The target was a four helix bundle protein from Coriobacteriales.

Target sequence: MSQVFQRNRKEADTDFLSLAADIRLEVLSLVSNENVVPKRKRLILGVPMAETARSLVYNVNRANRFYPSNSFNVLERKRYLGLAMADCDQLEQDFQCLIAMKCTTASELERISGMIRDEADKVSKKRKYTRIIGRESAEDRLAAARAETERLEAVVLEQPGGYNA

Starting nanobody, numbered sequentially along the chain: QVQLVESGGGLVQPGGSLRLSCAASGFTFDEYSMNWYRQVPGQGLEWVTSITPRGIPIYADSVKGRFTVSRDNPKSTVSLQMNSLKPEDTGVYYCMAGNYSPGYEKHWGQGTQVTVSS

Predicted starting complex, target first:
Amino acid sequence: MSQVFQRNRKEADTDFLSLAADIRLEVLSLVSNENVVPKRKRLILGVPMAETARSLVYNVNRANRFYPSNSFNVLERKRYLGLAMADCDQLEQDFQCLIAMKCTTASELERISGMIRDEADKVSKKRKYTRIIGRESAEDRLAAARAETERLEAVVLEQPGGYNA
Amino acid sequence: QVQLVESGGGLVQPGGSLRLSCAASGFTFDEYSMNWYRQVPGQGLEWVTSITPRGIPIYADSVKGRFTVSRDNPKSTVSLQMNSLKPEDTGVYYCMAGNYSPGYEKHWGQGTQVTVSS
């Protein structure tokens, strides 16, 4: 087995992983704090926020497993980074919901919002600059083309809300 | 006994630079996020910047690009390099060790005065 992406030693390749994990820890602590998420709202607000933070970690780890040695891996890596950006957006929306419901204040959430914003920036930049590293073989190009064909065929076969919209 | 001691404050002209330092003792420094807050006259406490245990810096929009936070875990110190200072940056700067976790108590320093004036 050739180089596995998780062994990439570039510092930029690991900062987004570490910050996602830190964000999850801060979110778990925040939803346990009754001054931010009241106990009566734990199930409807706290648990979904914790799940979204876990999803952020999941998505950045999955992206990190796709070494950009071919077009298929580049596309998968970008897809998971896009999902991680969406998790960051959802957490910010959840914070706006907490403020609107008067569970906490914008001042209380300023630091964690800053962390999430910085994570979104890191993930967005990594997604933008993901490109093939090394020489892509003809076999890799063929596999990528077959994967895209299968994806498009699935979209065409979906109900009218999919490809036809 | 937990101690956080800020230093490096002073008077500087607009556009100038200062470097603040915070020396920490009495706790497991490398487990804590380190934070800088400032008290602006007539206003509440304002978050300025944080740095995670692994050294990832986060900045408030008002200081991004001008301030640089760093930490030296072996020396249990956190530093704040402040460049392109503005009169709006005037205030008492506090070092804080902590995060949202109920099991991690917030520890505050006594503050250091930064004055940006002609």
């Amino acid at each position: 087995m050739s180089q596995v992406f998780q062994r990439n030693r570039k510092e930029a390749d690991t900062d987004f992983l570490s910050l996602a994990a830190d964000i999850r820890l801060e979110v778990l602590s925040l939803v346990s704090n009754e001054n931010v998420v009241p106990k009566r709202k734990r199930l409807i607000l706290g648990v979904p926020m914790a799940e979204t933070a876990r999803s952020l970690v999941y998505n950045v780890n999955r992206a990190n497993r796709f070494y950009p040695s071919n077009s298929f891996n580049v596309l998968e890596r970008k897809r998971y980074l896009g999902l991680a950006m969406a998790d960051c957006d959802q957490l910010e929306q959840d914070f706006q919901c907490l403020i609107a419901m008067k569970c906490t204040t914008a001042s209380e959430l300023e630091r964690i919002s800053g962390m999430i914003r910085d994570e979104a920036d890191k993930v967005s930049k990594k997604r933008k600059y993901t490109r093939i590293i090394g020489r892509e073989s003809a076999e890799d190009r063929l596999a990528a083309a077959r994967a895209e064909t299968e994806r498009l065929e699935a979209v065409v076969l979906e109900q009218p809300g999919g490809y036809n919209a | 006994q937990v101690q956080l001691v800020e230093s490096g404050g002073g008077l500087v002209q607009p556009g100038g630079s200062l470097r603040l330092s915070c020396a920490a003792s009495g706790f497991t420094f490398d487990e804590y996020s380190m934070n800088w807050y400032r008290q602006v006259p007539g206003q509440g406490l304002e978050w300025v910047t944080s740095i995670t245990p692994r050294g990832i810096p986060i900045y408030a929009d008002s200081v991004k690009g001008r301030f640089t936070v760093s930490r030296d875990n072996p020396k249990s110190t956190v530093s704040l390099q402040m460049n392109s200072l503005k009169p709006e940056d005037t205030g008492v700067y506090y070092c804080m060790a902590g995060n949202y976790s109920p099991g991690y108590e917030k520890h505050w320093g006594q503050g250091t005065q930064v004055t940006v004036s002609s």

Every structure and binding outcome here came from computational prediction, not measurement.

## Round 1: R54G, N99S

R54G with N99S appeared to greatly impair predicted binding. In the parent sequence, R54 in CDR2 lay against target S18, and N99 in CDR3 against target E26. Both side chains became smaller and may have given up useful contact, but the variant had no reliable pose in which to check.

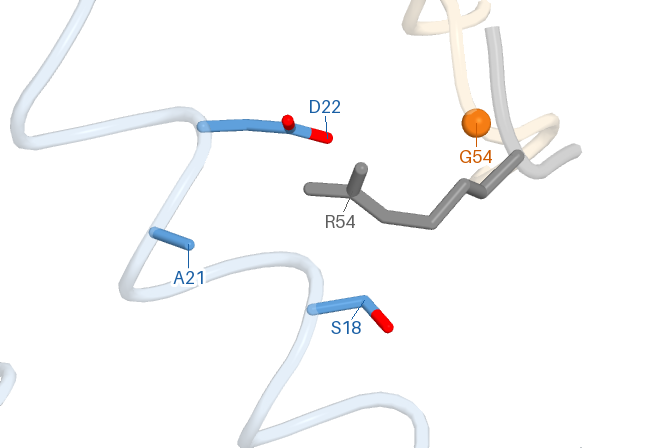
R54G near target S18, A21 and D22, with the old side chain gray, the new one orange and target residues blue. The close-ups each come from a single predicted structure, whose polar contacts are dashed; the text goes by what most predictions agree on, which may be fewer bonds.

## Round 2: P57Y

For P57Y, the prediction was a far looser binder than the parent sequence. P57 in CDR2 only grazed target D118, which did little to explain why no clear binding mode emerged. Proline restricts the backbone and may have helped position its binder neighbors, I56 and I58.

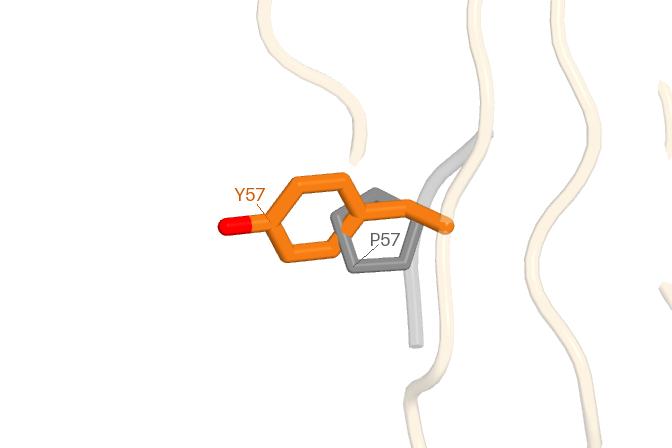
P57Y overlaid on the parent pose, with no target residue near enough to draw.

## Round 3: N35Y, T52D, Y100W

N35Y, T52D and Y100W likely made the binder much looser in the model. N35 in CDR1 had brushed target R111, and T52 in CDR2 had rested on target D22, where an aspartate could bring like charges together. Y100 in CDR3 had packed against target E26, S29, L30, R111 and I112, with hydrogen bonds to E26 and the E108 backbone. With no dependable pose, the three effects could not be separated.

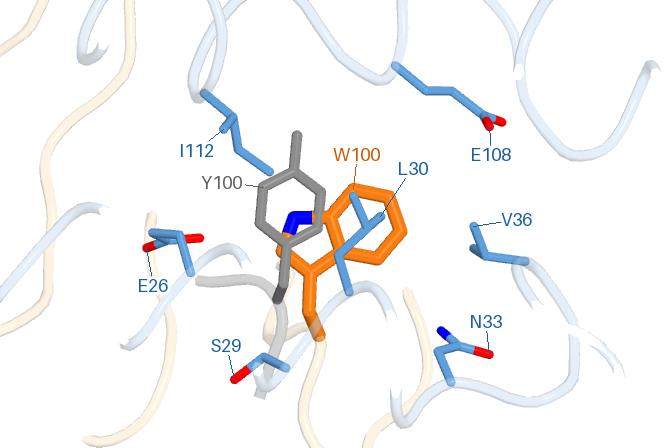
Y100W among target E26, S29, L30 and E108.

## Round 4: R54W, I56W, Y100F

R54W, I56W and Y100F seemed to sharply diminish predicted affinity, and the complex was left uncertain. I56 in CDR2 had fitted against target D15, S18 and L19, so tryptophans there and at binder position 54 may have crowded that helix. Phenylalanine kept the ring of binder Y100 but lacked its hydrogen-bonding hydroxyl.

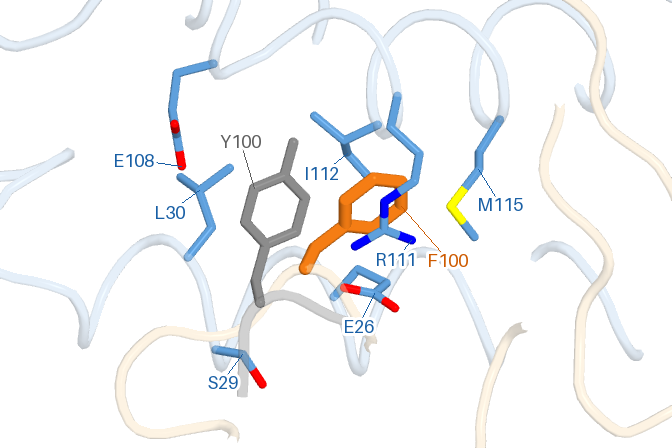
Y100F overlaid on the parent pose, near target E26, L30, E108 and R111.

## Round 5: R54G, Y100W

R54G with Y100W appeared to severely weaken computed binding. The binder lost the arginine that met target S18 and exchanged its well-packed tyrosine for a larger ring, with no convincing pose resulting. Neither mutation was tested alone, so either could have been responsible.

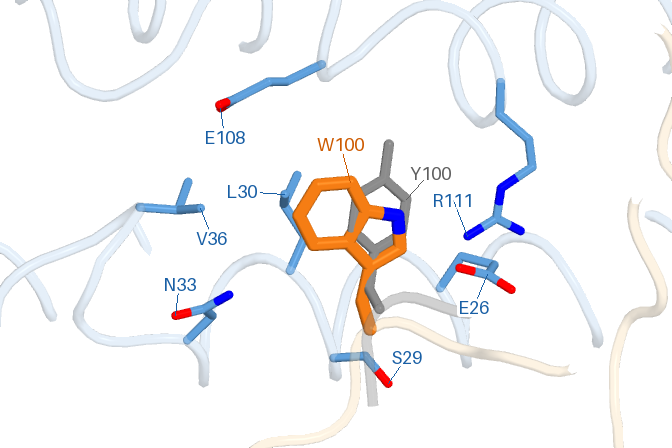
Y100W beside target E26, S29, L30 and R111.

## Round 6: P57A, Y100I, S101R

P57A, Y100I and S101R gave a binder predicted to be much looser than the parent sequence. Binder P57 and S101 had only skimmed target D118 and S29, respectively. The model found no firm placement, perhaps because isoleucine offered neither the reach nor the hydroxyl of Y100.

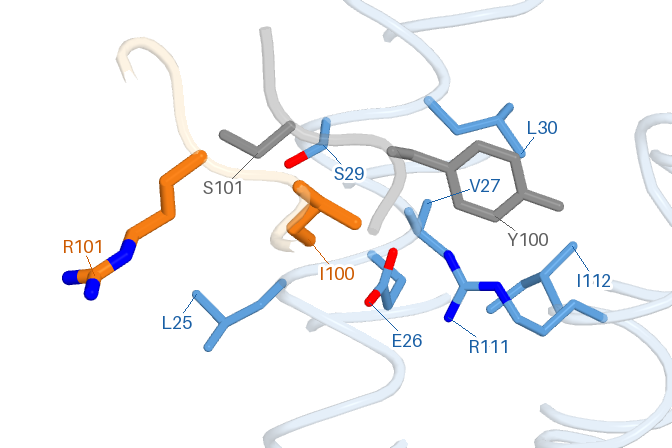
Y100I and S101R overlaid on the parent pose, near target E26, S29 and L30.

## Round 7: S50P, Y100N, P102A

S50P, Y100N and P102A likely loosened the modelled complex considerably, leaving its geometry unresolved. S50 in CDR2 had leaned on target R111, while P102 in CDR3 hardly met target S29. Adding one proline and removing another could have reshaped both loops, and asparagine lacked the broad packing surface of Y100.

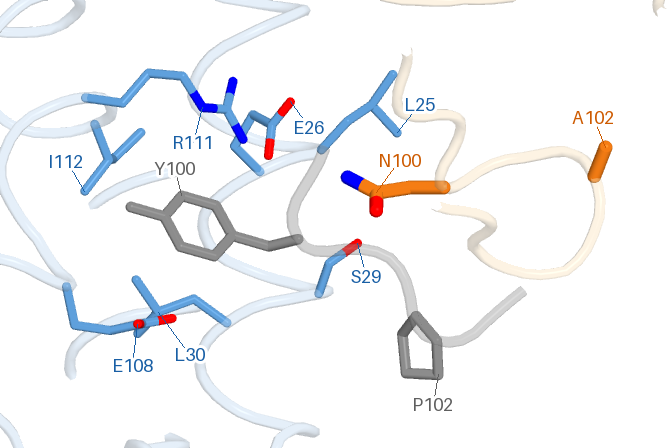
Y100N and P102A overlaid on the parent pose, near target E26, S29 and R111.

## Round 8: G98R

G98R seemed to reduce predicted affinity steeply, and yielded no trustworthy pose. G98 in CDR3 had sat just within reach of target R111. Placing another positive charge beside that arginine may have been unfavorable.

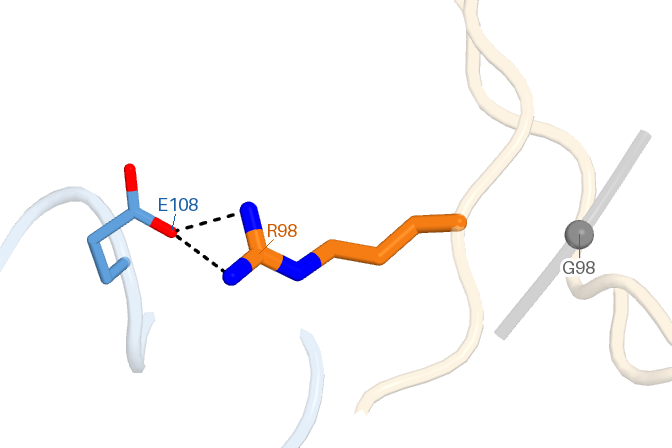
G98R with target E108.

## Round 9: R54Y

R54Y appeared to badly impair binding in the prediction. Binder R54 had touched target S18, near the acidic D22, and a rigid aromatic ring may have suited this polar spot poorly. The variant's placement was too uncertain to confirm that.

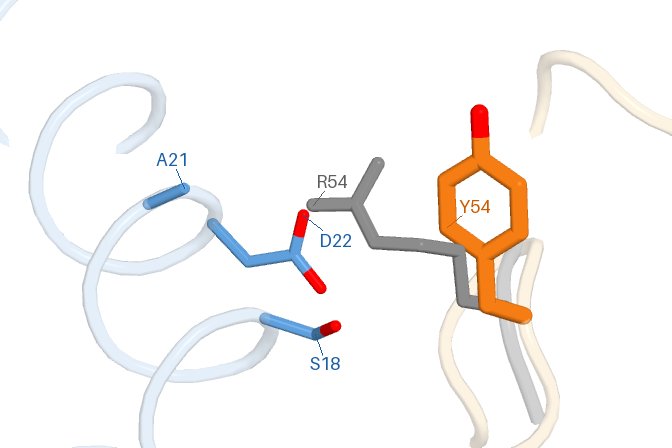
R54Y overlaid on the parent pose, near target S18, A21 and D22.

## Round 10: R54K, N99K, Y100R

With R54K, N99K and Y100R, the binder was expected to be far looser than the parent sequence. Basic residues at binder positions 99 and 100 might have complemented target E26, but no credible complex formed. Charge apparently could not replace the tyrosine's packing, and R100 may also have been repelled by target R111.

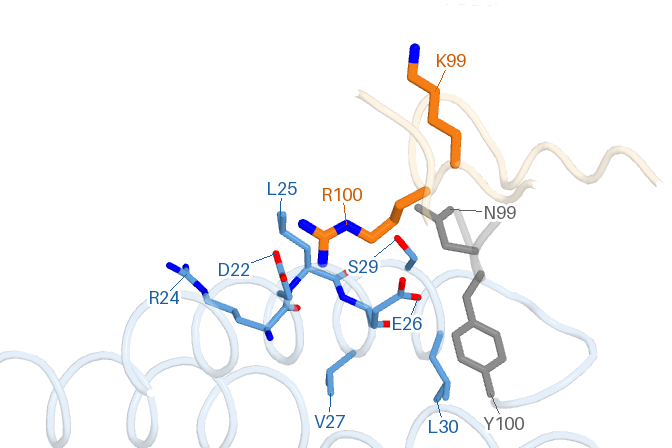
Y100R and N99K overlaid on the parent pose, near target D22, L25 and E26.

## Round 11: S50N

S50N likely made a much looser binder, according to the model, which settled on no clear pose. Binder S50 had packed against target R111. Since asparagine is also polar, its extra bulk was a plausible cause.

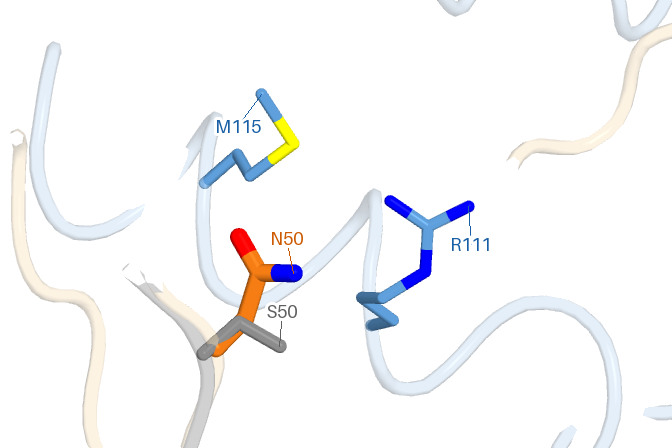
S50N near target R111 and M115.

## Round 12: I58M, G98A

I58M with G98A seemed to cut predicted affinity drastically. I58 in CDR2 had covered target G114 and M115, a surface that may prefer a compact, branched side chain to flexible methionine. Alanine added only a methyl near target R111. No reliable structure showed which mattered, and the starting nanobody remained the parent sequence.

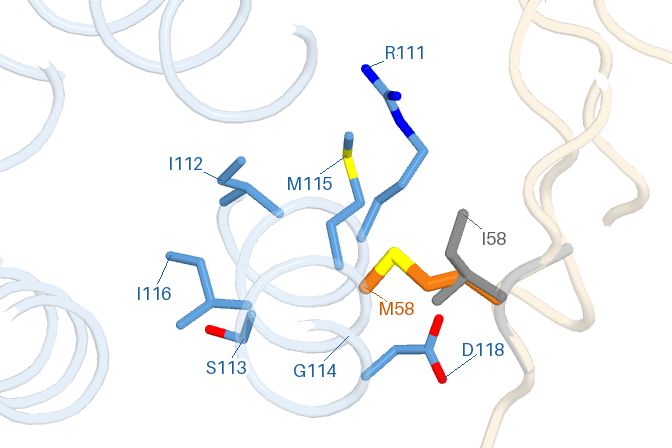
I58M overlaid on the parent pose, near target G114, M115 and D118.

## Round 13: G98Y

G98Y appeared to greatly improve predicted binding, and the variant became the parent sequence. Where glycine had scarcely reached target R111, tyrosine formed a hydrogen bond to target S29. Unlike arginine or alanine, it offered an uncharged ring tipped with a hydroxyl, which probably let it fill space and anchor CDR3.

The pose also shifted. Binder T52 left target D22, binder Y100 now lay against target D22, L25 and E26, and binder I58 also reached target L19 and D118.

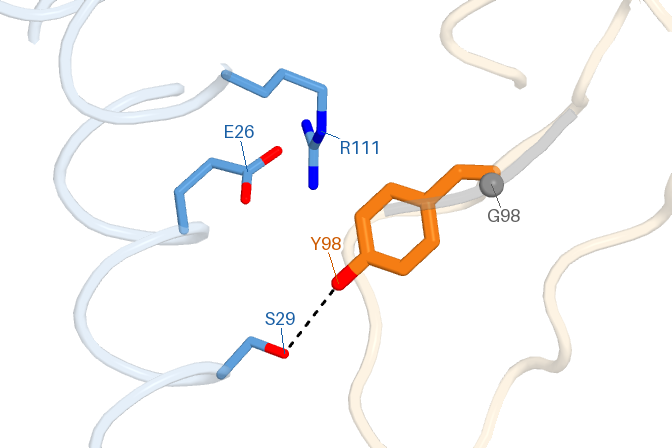
G98Y with target E26, S29 and R111.

## Round 14: R54S, I58V

For R54S with I58V, the forecast was a far looser binder than the new parent sequence. Binder S54 only brushed target K10, S18 and D22, whereas arginine had packed on S18. Binder V58 kept target G114 and M115 but lost L19 and D118. The pose moved, and binder T52 regained target D22, apparently too little to offset the thinner packing.

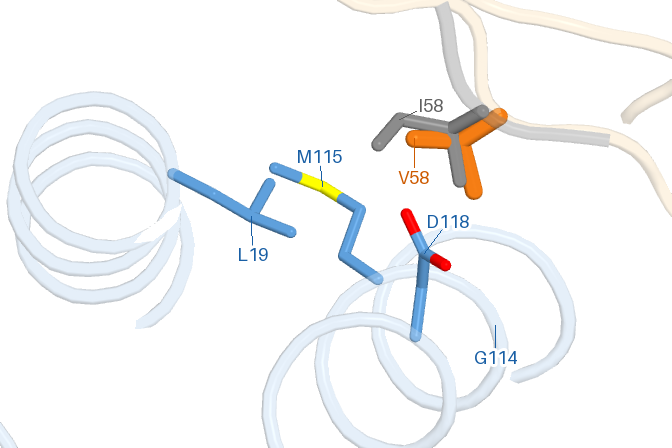
I58V with target L19, G114, M115 and D118.

## Round 15: R54K, I56R, Y100F

R54K, I56R and Y100F likely left the binder much looser in the model, without a dependable pose. Binder R54 and I56 had contacted target S18 and D15, and binder Y100 had lain along target D22, L25 and E26. Any attraction between the new arginine and D15 was evidently insufficient, and losing the tyrosine hydroxyl beside acidic residues may have hurt.

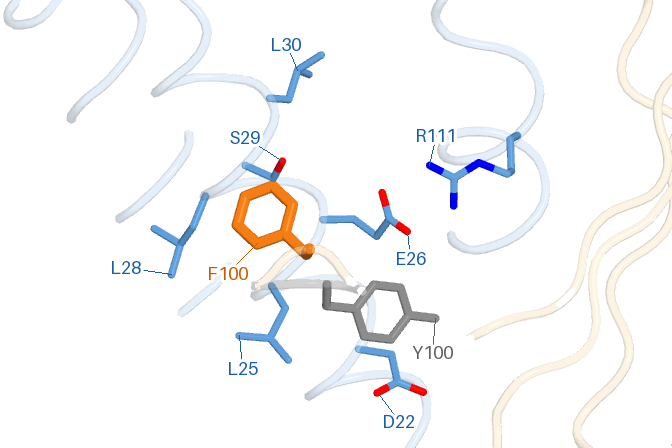
Y100F overlaid on the parent pose, near target D22, L25 and E26.

## Round 16: P53I, R54S, N99S

P53I, R54S and N99S seemed to enhance predicted affinity, and all were carried forward. Binder S54 traded the arginine's contact with target S18 for a hydrogen bond to D22. Binder T52 also packed on and hydrogen-bonded to D22, while binder S50 rested on target R111. I53 lightly touched target D22 and L25, and binder position 99 made no lasting contact before or after.

R54S had been part of a predicted loss in round 14, so context mattered. Removing the neighboring proline may have let both hydroxyls reach the carboxylate, though no variant isolated this.

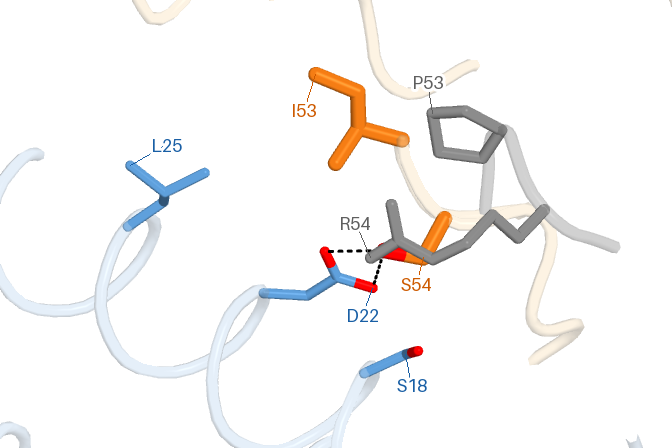
R54S and P53I with target S18, D22 and L25.

## Round 17: E105R

E105R appeared to have little effect on predicted binding and was not kept. Neither side chain at this CDR3 position held a steady contact with the target, which probably explained why reversing the charge was tolerated. Binder S50 lost contact with target R111 at no evident cost.

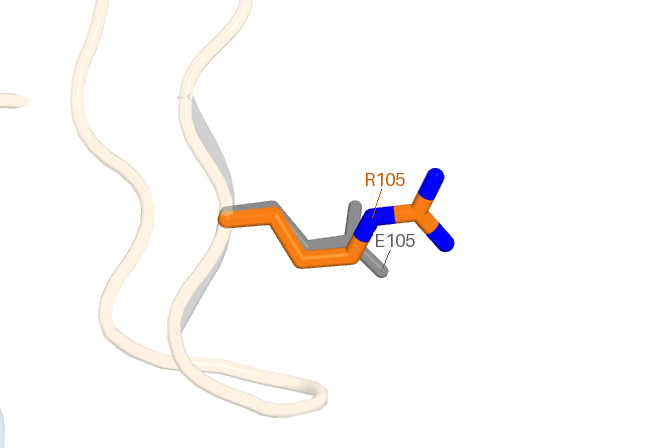
E105R, with no target residue near enough to draw.

## Round 18: I58V, Y104G

I58V with Y104G was predicted to bind more tightly than the parent sequence, and both were kept. Binder V58 lost target L19 but held G114, M115 and, unlike in round 14, D118. Binder Y104 had packed on target S29 and S32, whereas glycine only grazed S29 and N33.

The backbone of binder G103 gained a hydrogen bond to target N33, and binder N35 packed on target R111 as S50 withdrew. Added flexibility in CDR3 may have allowed this, but neither mutation could be credited alone.

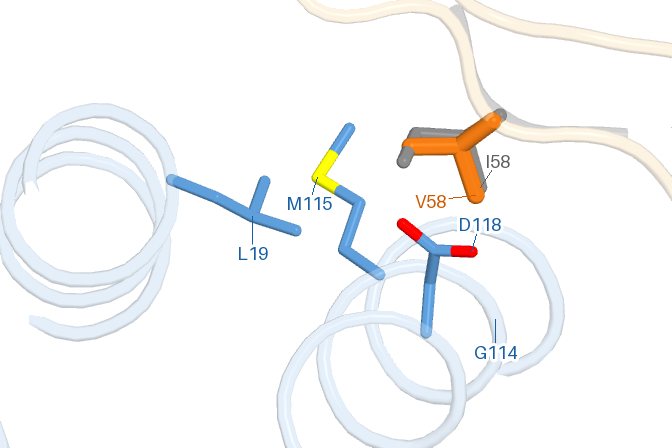
I58V beside target L19, G114, M115 and D118.

## What the target wanted

The best design carried P53I, R54S, I58V, G98Y, N99S and Y104G. It was predicted to bind far better than the starting nanobody, with a confidently modelled interface.

Final sequence: QVQLVESGGGLVQPGGSLRLSCAASGFTFDEYSMNWYRQVPGQGLEWVTSITISGIPVYADSVKGRFTVSRDNPKSTVSLQMNSLKPEDTGVYYCMAYSYSPGGEKHWGQGTQVTVSS

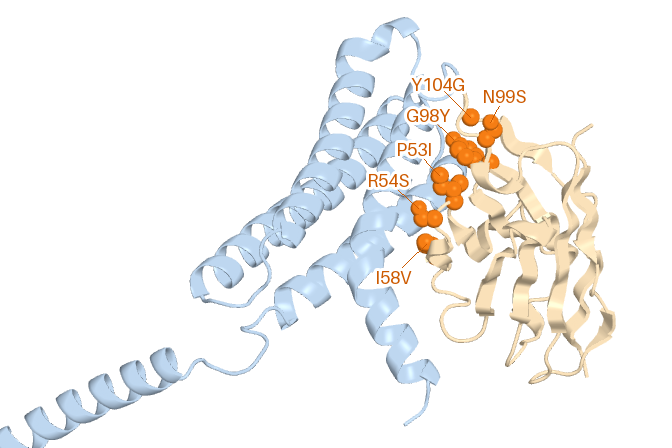
The final complex, with the target pale blue, the binder pale orange and side chains that differ from the start as orange spheres.

The predictions favored tyrosines at binder positions 98 and 100. Y98 packed on target E26, S29 and R111 and hydrogen-bonded to S29, while Y100 packed on target L25 and E26 and hydrogen-bonded to E26. In CDR2, they favored small hydroxyl side chains at 52 and 54 for target D22, alongside I53. Branched hydrophobic residues suited 56, against target D15, S18 and L19, and 58, against target G114, M115 and D118.

Binder N35 and framework W47 supported the interface at target R111, with W47 also covering E110 and G114. A flexible CDR3 accompanied the backbone bond from binder G103 to target N33, and binder K106 formed a salt bridge with target E108.

In the starting nanobody, the predictions disfavored G98R, S50N, R54Y and P57Y individually. Every variant replacing Y100 also fared much worse, although each carried other mutations. Overall, the models preferred close packing and well-placed hydrogen bonds to added positive charge.